How does a protein take hold of a surface crowded with negative charge? This site on the Fe-S cluster assembly protein IscX is lined with aspartates and glutamates, broken up by a few hydrophobic side chains, and it runs into a tail made of glycines and acidic residues. Carboxylates are comfortable in water, so a binder has to repay them for any water it displaces.

The target sequence: MGQDETFGWLDVELIGELLAQRHPTIDPLRVRFTQLRGLVEGLAGFVPDPEHPVNEKILETIQANWIEAKSDLRGGDEDDDGEE

The binder, a nanobody, starts as: QVQLVESGGGLVQAGGSLRLSCAASGRASYLSTSGWFRQAPGKEREFVAAIRLKDGSTYYADSVKGRFTISRDNAKNTVYLQMNSLKPEDTAVYYCAASYRRIRRVSDPGKYSYWGQGTQVTVSS

Computed backbone of the complex, before any changes:
């Protein structure tokens, strides 16, 4: 097997993108942090690092990235050429 | 975490060609968009080219269309910029950039999360 890439709680931008892809119908603003933690822990490739435990600031950052990633995915579908 | 390292810069005469490489390490296989920006002394950073890493779609600034080609090798996590018909106006530090996001406006440097240190390209007349 080639390298199996894993990620943890500090990979907040990647997590936001993966949540947007995996849960397109979930509104990130309606997800409580306990639910958000569970959704992240369910992502394929997620492996928590005991030396970097999750906290509220990490979850807030993930939520913000998830919101932005959803916006980028919807916009990108309509403007494949990108703007210059 | 992703690290980007540019290479291939140098001095070239006008009309010549140069190929830049951007090697990504770390969690690079998740990257979705990569691009090149450049900055000449005393000027703002300017978009050059971008590529969507999953489907290979490419985008270019008007000033480089027909002369520059962006490409990828996903197995090596490397993006290339082939620069032909170089002009003195192309003189700049060239920066590789990347993001996990499928960026709507690929020319917006604020949408890219990871940046290399840059490589100097100098085109003499």
């Amino acid at each position: 097997m080639g390298q199996d890439e894993t990620f943890g709680w500090l990979d907040v931008e990647l997590i936001g993108e993966l949540l947007a892809q995996r849960h397109p119908t979930i509104d990130p603003l309606r997800v409580r942090f306990t639910q958000l933690r569970g959704l992240v822990e369910g992502l394929a490739g997620f492996v928590p690092d005991p030396e970097h435990p999750v906290n509220e600031k990490i979850l807030e950052t993930i939520q913000a990235n998830w919101i932005e990633a959803k916006s980028d995915l919807r916009g990108g579908d309509e403007d494949d050429d990108g703007e210059e | 975490q992703v690290q980007l390292v540019e290479s291939g810069g140098g001095l070239v005469q006008a009309g010549g060609s140069l190929r830049l490489s951007c090697a990504a390490s770390g969690r690079a296989s998740y990257l979705s968009t990569s691009g090149w920006f450049r900055q000449a002394p005393g000027k703002e950073r300017e978009f050059v080219a971008a590529i969507r890493l999953k489907d290979g779609s490419t985008y270019y600034a008007d000033s480089v269309k027909g002369r520059f080609t962006i490409s990828r090798d996903n197995a090596k996590n490397t993006v290339y910029l082939q620069m032909n018909s170089l002009k003195p106006e192309d003189t700049a530090v060239y920066y590789c950039a990347a993001s996990y996001r499928r960026i709507r406006r690929v020319s917006d440097p604020g949408k890219y999360s990871y940046w290399g240190q840059g490589t100097q390209v100098t085109v003499s007349s």

Every structure here is computed, and each effect on binding comes from a calculation on the interface, not from an experiment. Residues are numbered sequentially along each chain, not by an antibody scheme. Each candidate is made from, and compared with, the best design so far, called the template.

In the starting model, the binder's CDR1 loop lies against the target's N-terminal stretch, CDR3 meets its helices, and CDR2 reaches the tail.

Q: What happens with R105K, which swaps one positive side chain for another in CDR3?

A: Predicted affinity is essentially unchanged. Neither arginine nor lysine holds a steady contact with the target here, so the template stays.

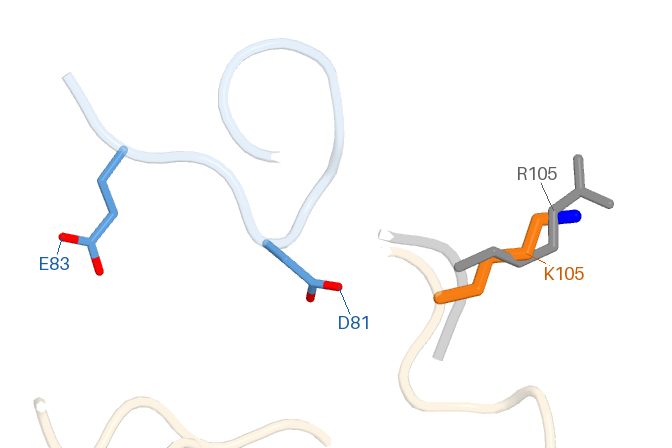
R105K near the target's Asp81 and Glu83, with the old side chain in gray, the new one in orange and target residues in blue. These views use one predicted model apiece and draw its polar contacts as dashes; the discussion ignores those that don't recur across predictions.

Q: How does S107L, a small polar CDR3 residue turned hydrophobic, fare?

A: Computed binding stays about level, and the edit is dropped. Serine only grazes the target's Glu83, and leucine only grazes Asp80. The binder's Arg27 and Arg101 lose their packing against Thr6 and Glu68, at no evident cost.

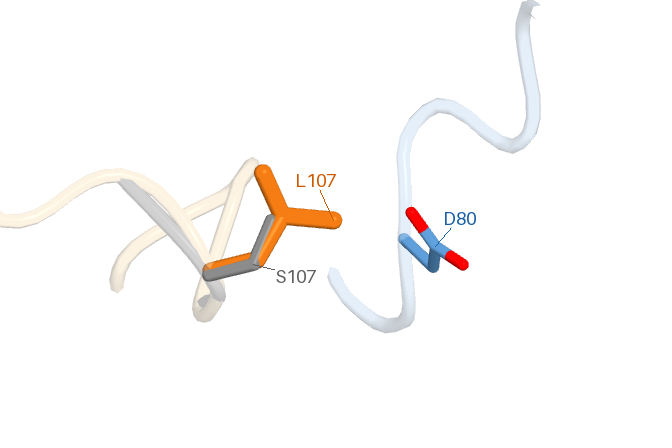
S107L beside the target's Asp80, with the old binder overlaid on the new pose.

Q: What about Y59N in CDR2 together with S107R?

A: This candidate is predicted to bind about as well as the template, which remains. Tyr59 rests against the target's Asp80 and Asp81, whereas asparagine just brushes Glu83 and Glu84. Arg107 adds a positive charge but makes only glancing contact with Glu84.

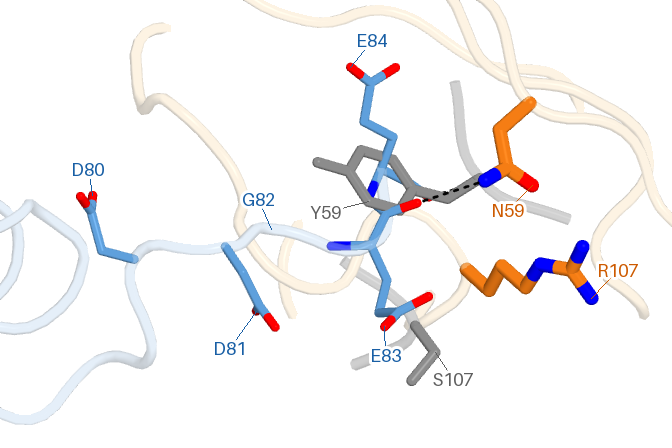
Y59N and S107R with the target's tail from Asp80 to Glu84.

Q: How do R27K in CDR1 and Y59H in CDR2 work out together?

A: The modelled interface improves, and this becomes the template. Lys27 keeps arginine's salt bridge to the target's Asp11 and its packing on Phe7, while trading contact with Thr6 for Asp4. His59 still lies against Asp81 but leaves Asp80. The contacts offer no clear reason for the gain, and neither edit can claim it alone.

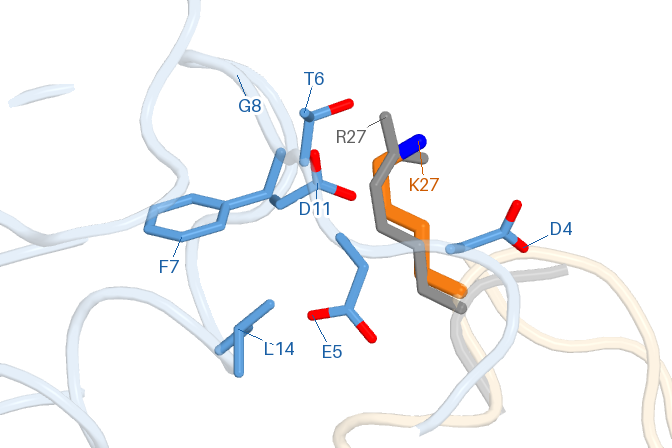
R27K among the target's Asp4, Thr6, Phe7 and Asp11.

Q: What does R104Y do, replacing a CDR3 charge with an aromatic ring?

A: Computed binding hardly moves, so arginine stays. Arg104 sits against the target's Gly75 and shares a backbone hydrogen bond with Asp80, while tyrosine leans on Leu73 instead. One modest set of contacts seems to substitute for another.

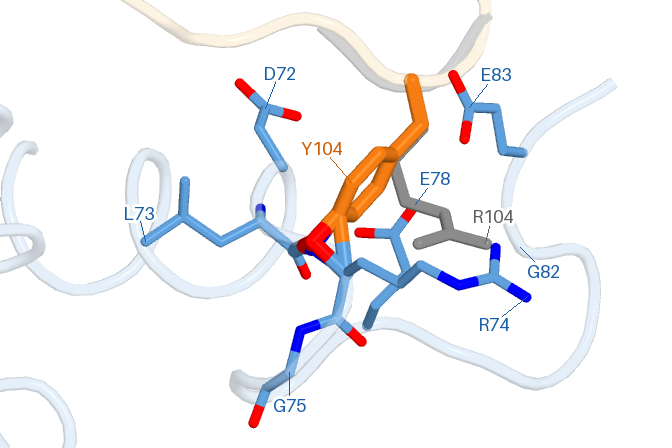
R104Y near the target's Leu73 and Gly75, with the old binder overlaid on the new pose.

Q: And S107N, a larger polar side chain in CDR3?

A: Predicted affinity holds roughly steady, and serine is retained. In this template Ser107 hydrogen-bonds to the target's Asp80, a contact asparagine loses. The binder's Lys111 also loses its salt bridge to Asp72, so neither interaction appears to count for much.

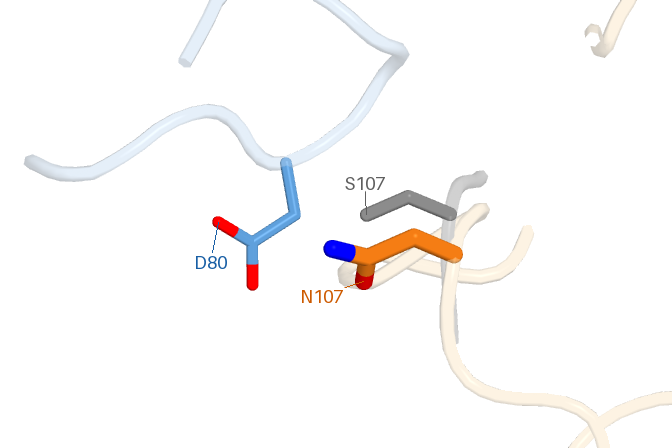
S107N next to the target's Asp80.

Q: What comes of I103L, which moves a methyl branch in CDR3?

A: Predicted affinity increases sharply, and Leu103 enters the template. Isoleucine has no steady target contact, and leucine only skims Asp72 and Asp77. The bigger changes are elsewhere: the binder's Arg52 and Arg102 now form salt bridges with Asp77, while Arg101 lets go of the target's Asn65 and Lys111 of Asp72. Moving the branch away from the backbone may let the loop present its arginines to the tail more effectively.

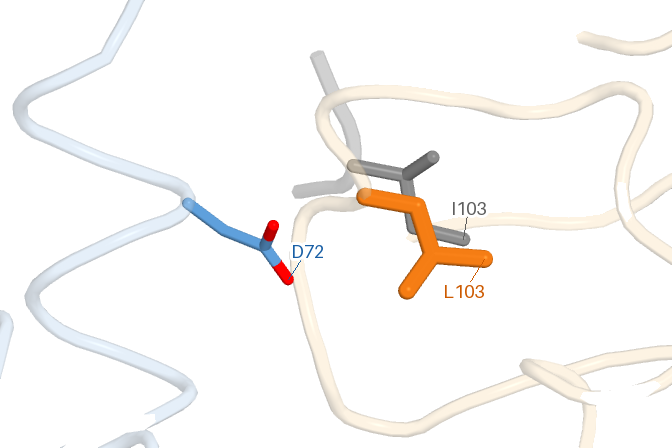
I103L beside the target's Asp72.

Q: What if H59Y restores the original CDR2 tyrosine?

A: Computed binding goes down, so histidine stays. His59 now nestles against the target's Asp79 and Asp80. Tyrosine hydrogen-bonds to Asp77 instead, and the binder's Arg52 stops packing on that residue. The longer side chain may intrude on Arg52, which would favor histidine in this template.

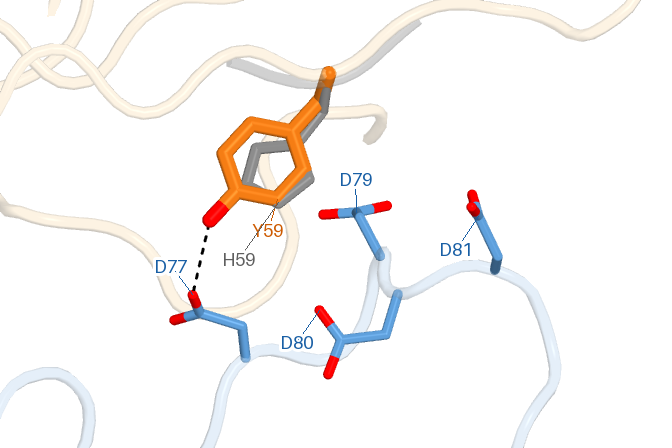
H59Y with the target's Asp77, Asp79, Asp80 and Asp81.

Q: How does R104M fare, keeping a long CDR3 side chain but removing its charge?

A: The candidate is predicted to bind much worse and is set aside. Arg104 now lies along the target's Asp72 and Gly75 through Glu78, holding Glu78 by both a salt bridge and a backbone hydrogen bond. Methionine merely grazes Asp72, and the binder's Arg52 and Arg102 lose their bridges to Asp77. Tyrosine was tolerated here before this network formed, so Arg104 seems to have become an anchor in the Leu103 template.

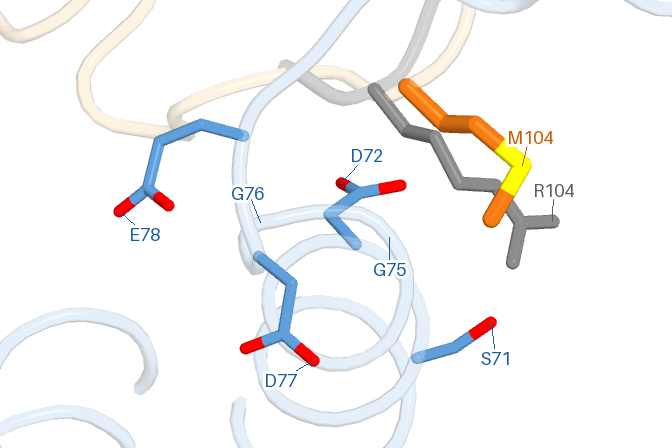
R104M with the target's Asp72 and Gly75 through Glu78.

Q: What is the effect of S32L, which adds hydrophobic bulk to CDR1?

A: The modelled interface deteriorates, and the template stands. Serine lightly touches the target's Glu17 and Gln21, while leucine presses against Glu17 and the binder's Arg52 loses its packing on Asp77. Leucine may crowd the site or shield a carboxylate that it cannot hydrogen-bond to.

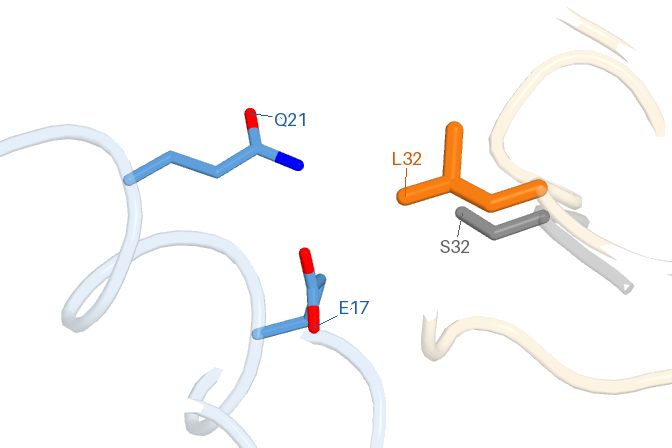
S32L facing the target's Glu17 and Gln21.

Q: What follows from Y30I, trading a CDR1 ring for a branched side chain?

A: Predicted affinity decreases steeply, so tyrosine stays. Tyr30 packs against the target's Glu5, Phe7 and Leu14 and hydrogen-bonds to the Glu5 backbone. Isoleucine retains only Leu14. New contacts from the binder's Arg101 to Ala69, and from Arg104 to Ser71 and Asp72, do not make up the difference.

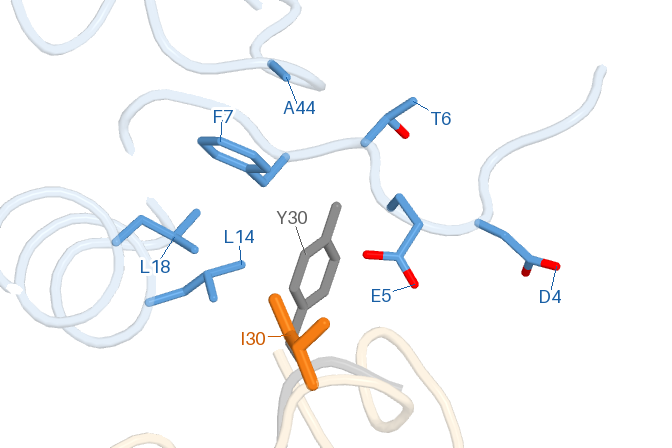
Y30I with the target's Glu5, Phe7 and Leu14.

Q: What do R102K and R105D, both in CDR3, do as a pair?

A: Computed binding goes down a long way, and neither edit is kept. Lys102 still packs on the target's Leu73 but loses the Asp77 salt bridge and the backbone hydrogen bond to Glu17. Arg105 bridges to Glu78 in this template, whereas aspartate makes no steady contact, and the binder's Arg52 and Arg104 also loosen their hold on the tail. Charge repulsion is plausible, but the blame cannot be divided between the edits.

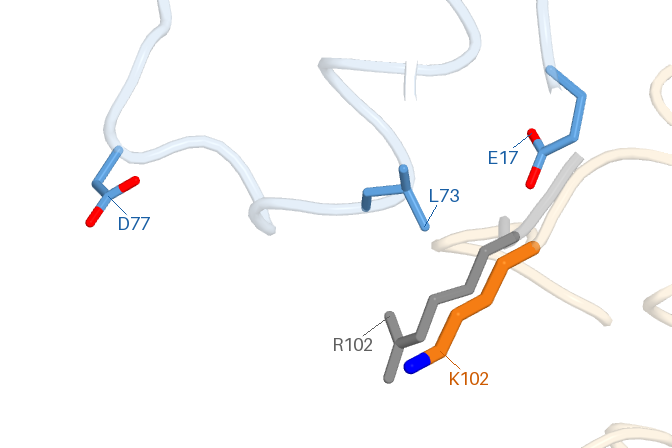
R102K with the target's Glu17, Leu73 and Asp77.

Q: How does Y30L, another aliphatic replacement in CDR1, turn out?

A: It is predicted to bind worse and is not carried forward. Leucine reaches the target's Glu5 and Leu14, and the binder's Arg101 stops packing on Glu68. Like isoleucine, leucine misses Phe7 and the backbone hydrogen bond, suggesting that tyrosine's ring and hydroxyl supply something plain hydrophobicity cannot.

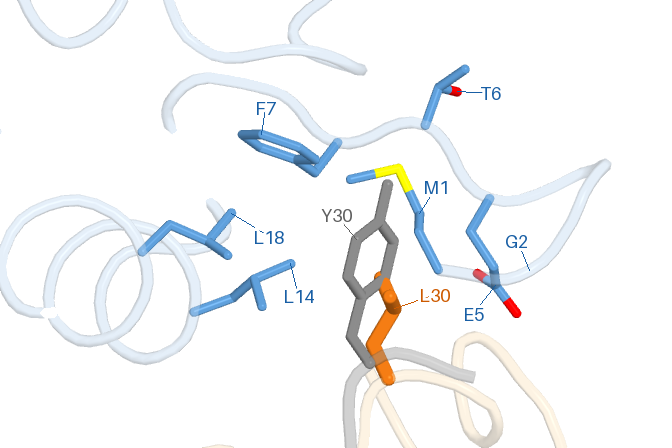
Y30L with the target's Glu5, Phe7 and Leu14.

Q: What about the same substitution in CDR3, Y100L?

A: The modelled interface deteriorates badly, leaving the template in place. Both side chains pack against the target's Glu13 and Leu14, and the binder's Arg101 even regains its hydrogen bond to Asn65. These contacts do not explain the loss, though a broad ring may cover the helix better.

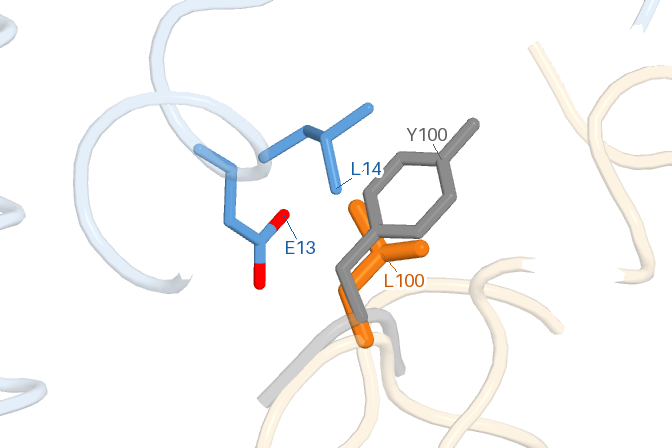
Y100L against the target's Glu13 and Leu14.

Q: What happens when S32G removes a CDR1 side chain altogether?

A: Computed binding goes up, and Gly32 joins the template. Serine's faint contacts with the target's Glu17 and Gln21 vanish, while the binder's Lys27 gains a hydrogen bond to the Thr6 backbone. Given the result with leucine, extra room or backbone freedom here probably helps CDR1 settle.

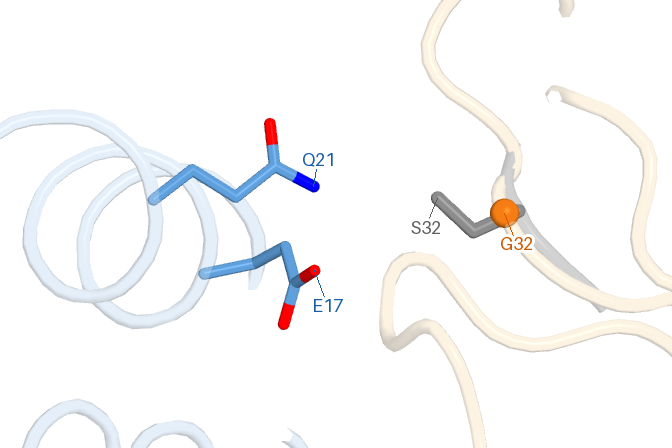
S32G near the target's Glu17 and Gln21.

Q: How does D55K in CDR2 combine with R105I in CDR3?

A: Predicted affinity shows no real change, so the template stays. Asp55 has no steady target contact, but lysine forms salt bridges with Asp77 and Asp80, and the binder's Ile51, Arg52 and Gly56 pick up tail contacts. Ile105 packs against Glu78 in place of arginine's salt bridge. A gain and a loss may cancel, or both edits may matter little.

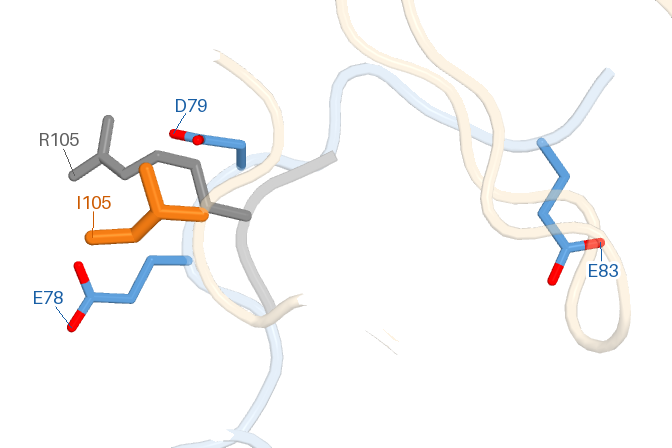
R105I with the target's Glu78, Asp79 and Glu83.

Q: What does R105G do, leaving this CDR3 position without a side chain?

A: The candidate is predicted to bind worse, and arginine is retained. The salt bridge to the target's Glu78 disappears and the pose shifts. The binder's Arg52 releases Asp77 and Arg102 loses its hydrogen bond to Glu17, although Gln1 gains one to the Leu10 backbone. Since isoleucine was tolerated alongside D55K, lost bulk or a floppier loop may matter as well as charge.

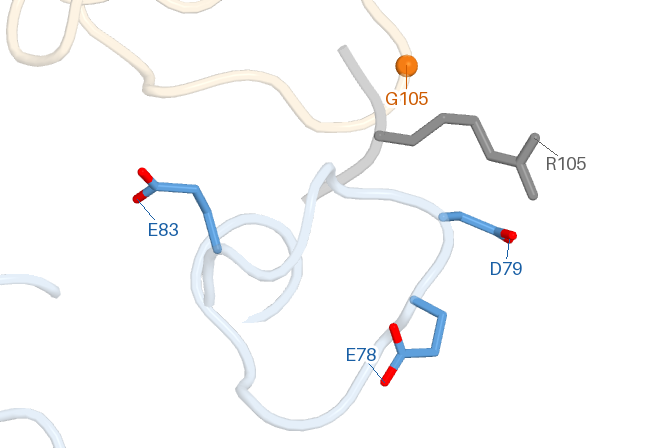
R105G with the target's Glu78, Asp79 and Glu83.

The best design carries R27K, S32G, Y59H and I103L. It is predicted to bind far better than the start, and its interface is modelled with confidence.

Its sequence: QVQLVESGGGLVQAGGSLRLSCAASGKASYLGTSGWFRQAPGKEREFVAAIRLKDGSTHYADSVKGRFTISRDNAKNTVYLQMNSLKPEDTAVYYCAASYRRLRRVSDPGKYSYWGQGTQVTVSS

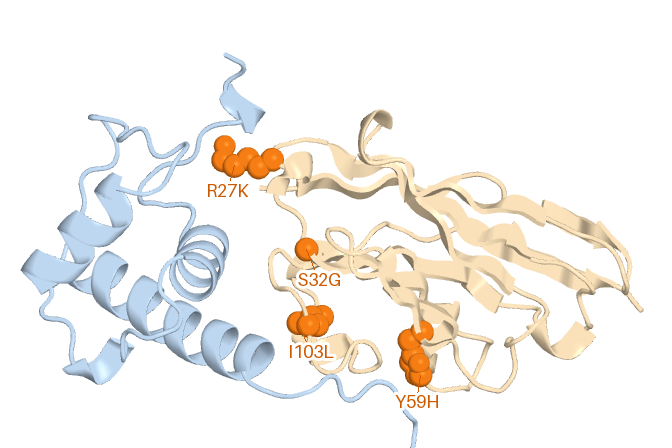
The final complex, with the target in pale blue, the binder in pale orange and the side chains that differ from the start as orange spheres.

For the target's hydrophobic patch, the predictions favor tyrosines: the binder's Tyr30 against Phe7 and Leu14, with a hydrogen bond to the Glu5 backbone, and Tyr100 over Glu13 and Leu14. Nearby, Lys27 lies along the target's Asp4, Phe7 and Asp11, and binder position 32 does best as glycine.

For the acidic stretch, they favor well-placed arginines. The binder's Arg52 and Arg102 converge on Asp77, Arg104 and Arg105 hold Glu78, and Arg101 pairs with Glu68 and Asp72. Leu103 appears to support this arrangement indirectly, and the compact, polar His59 meets the target's Asp79. The binder's Asp62 remains close to the like-charged Asp81, an untested liability.

The predictions argue against aliphatic replacements for those tyrosines, bulk at binder position 32, and stripping side chains or charge from the arginines engaged with the tail. Extra positive charge brings no clear benefit in the combinations tried. What they favor is charge placed where it can meet the tail's carboxylates, with aromatic rings covering the hydrophobic patch.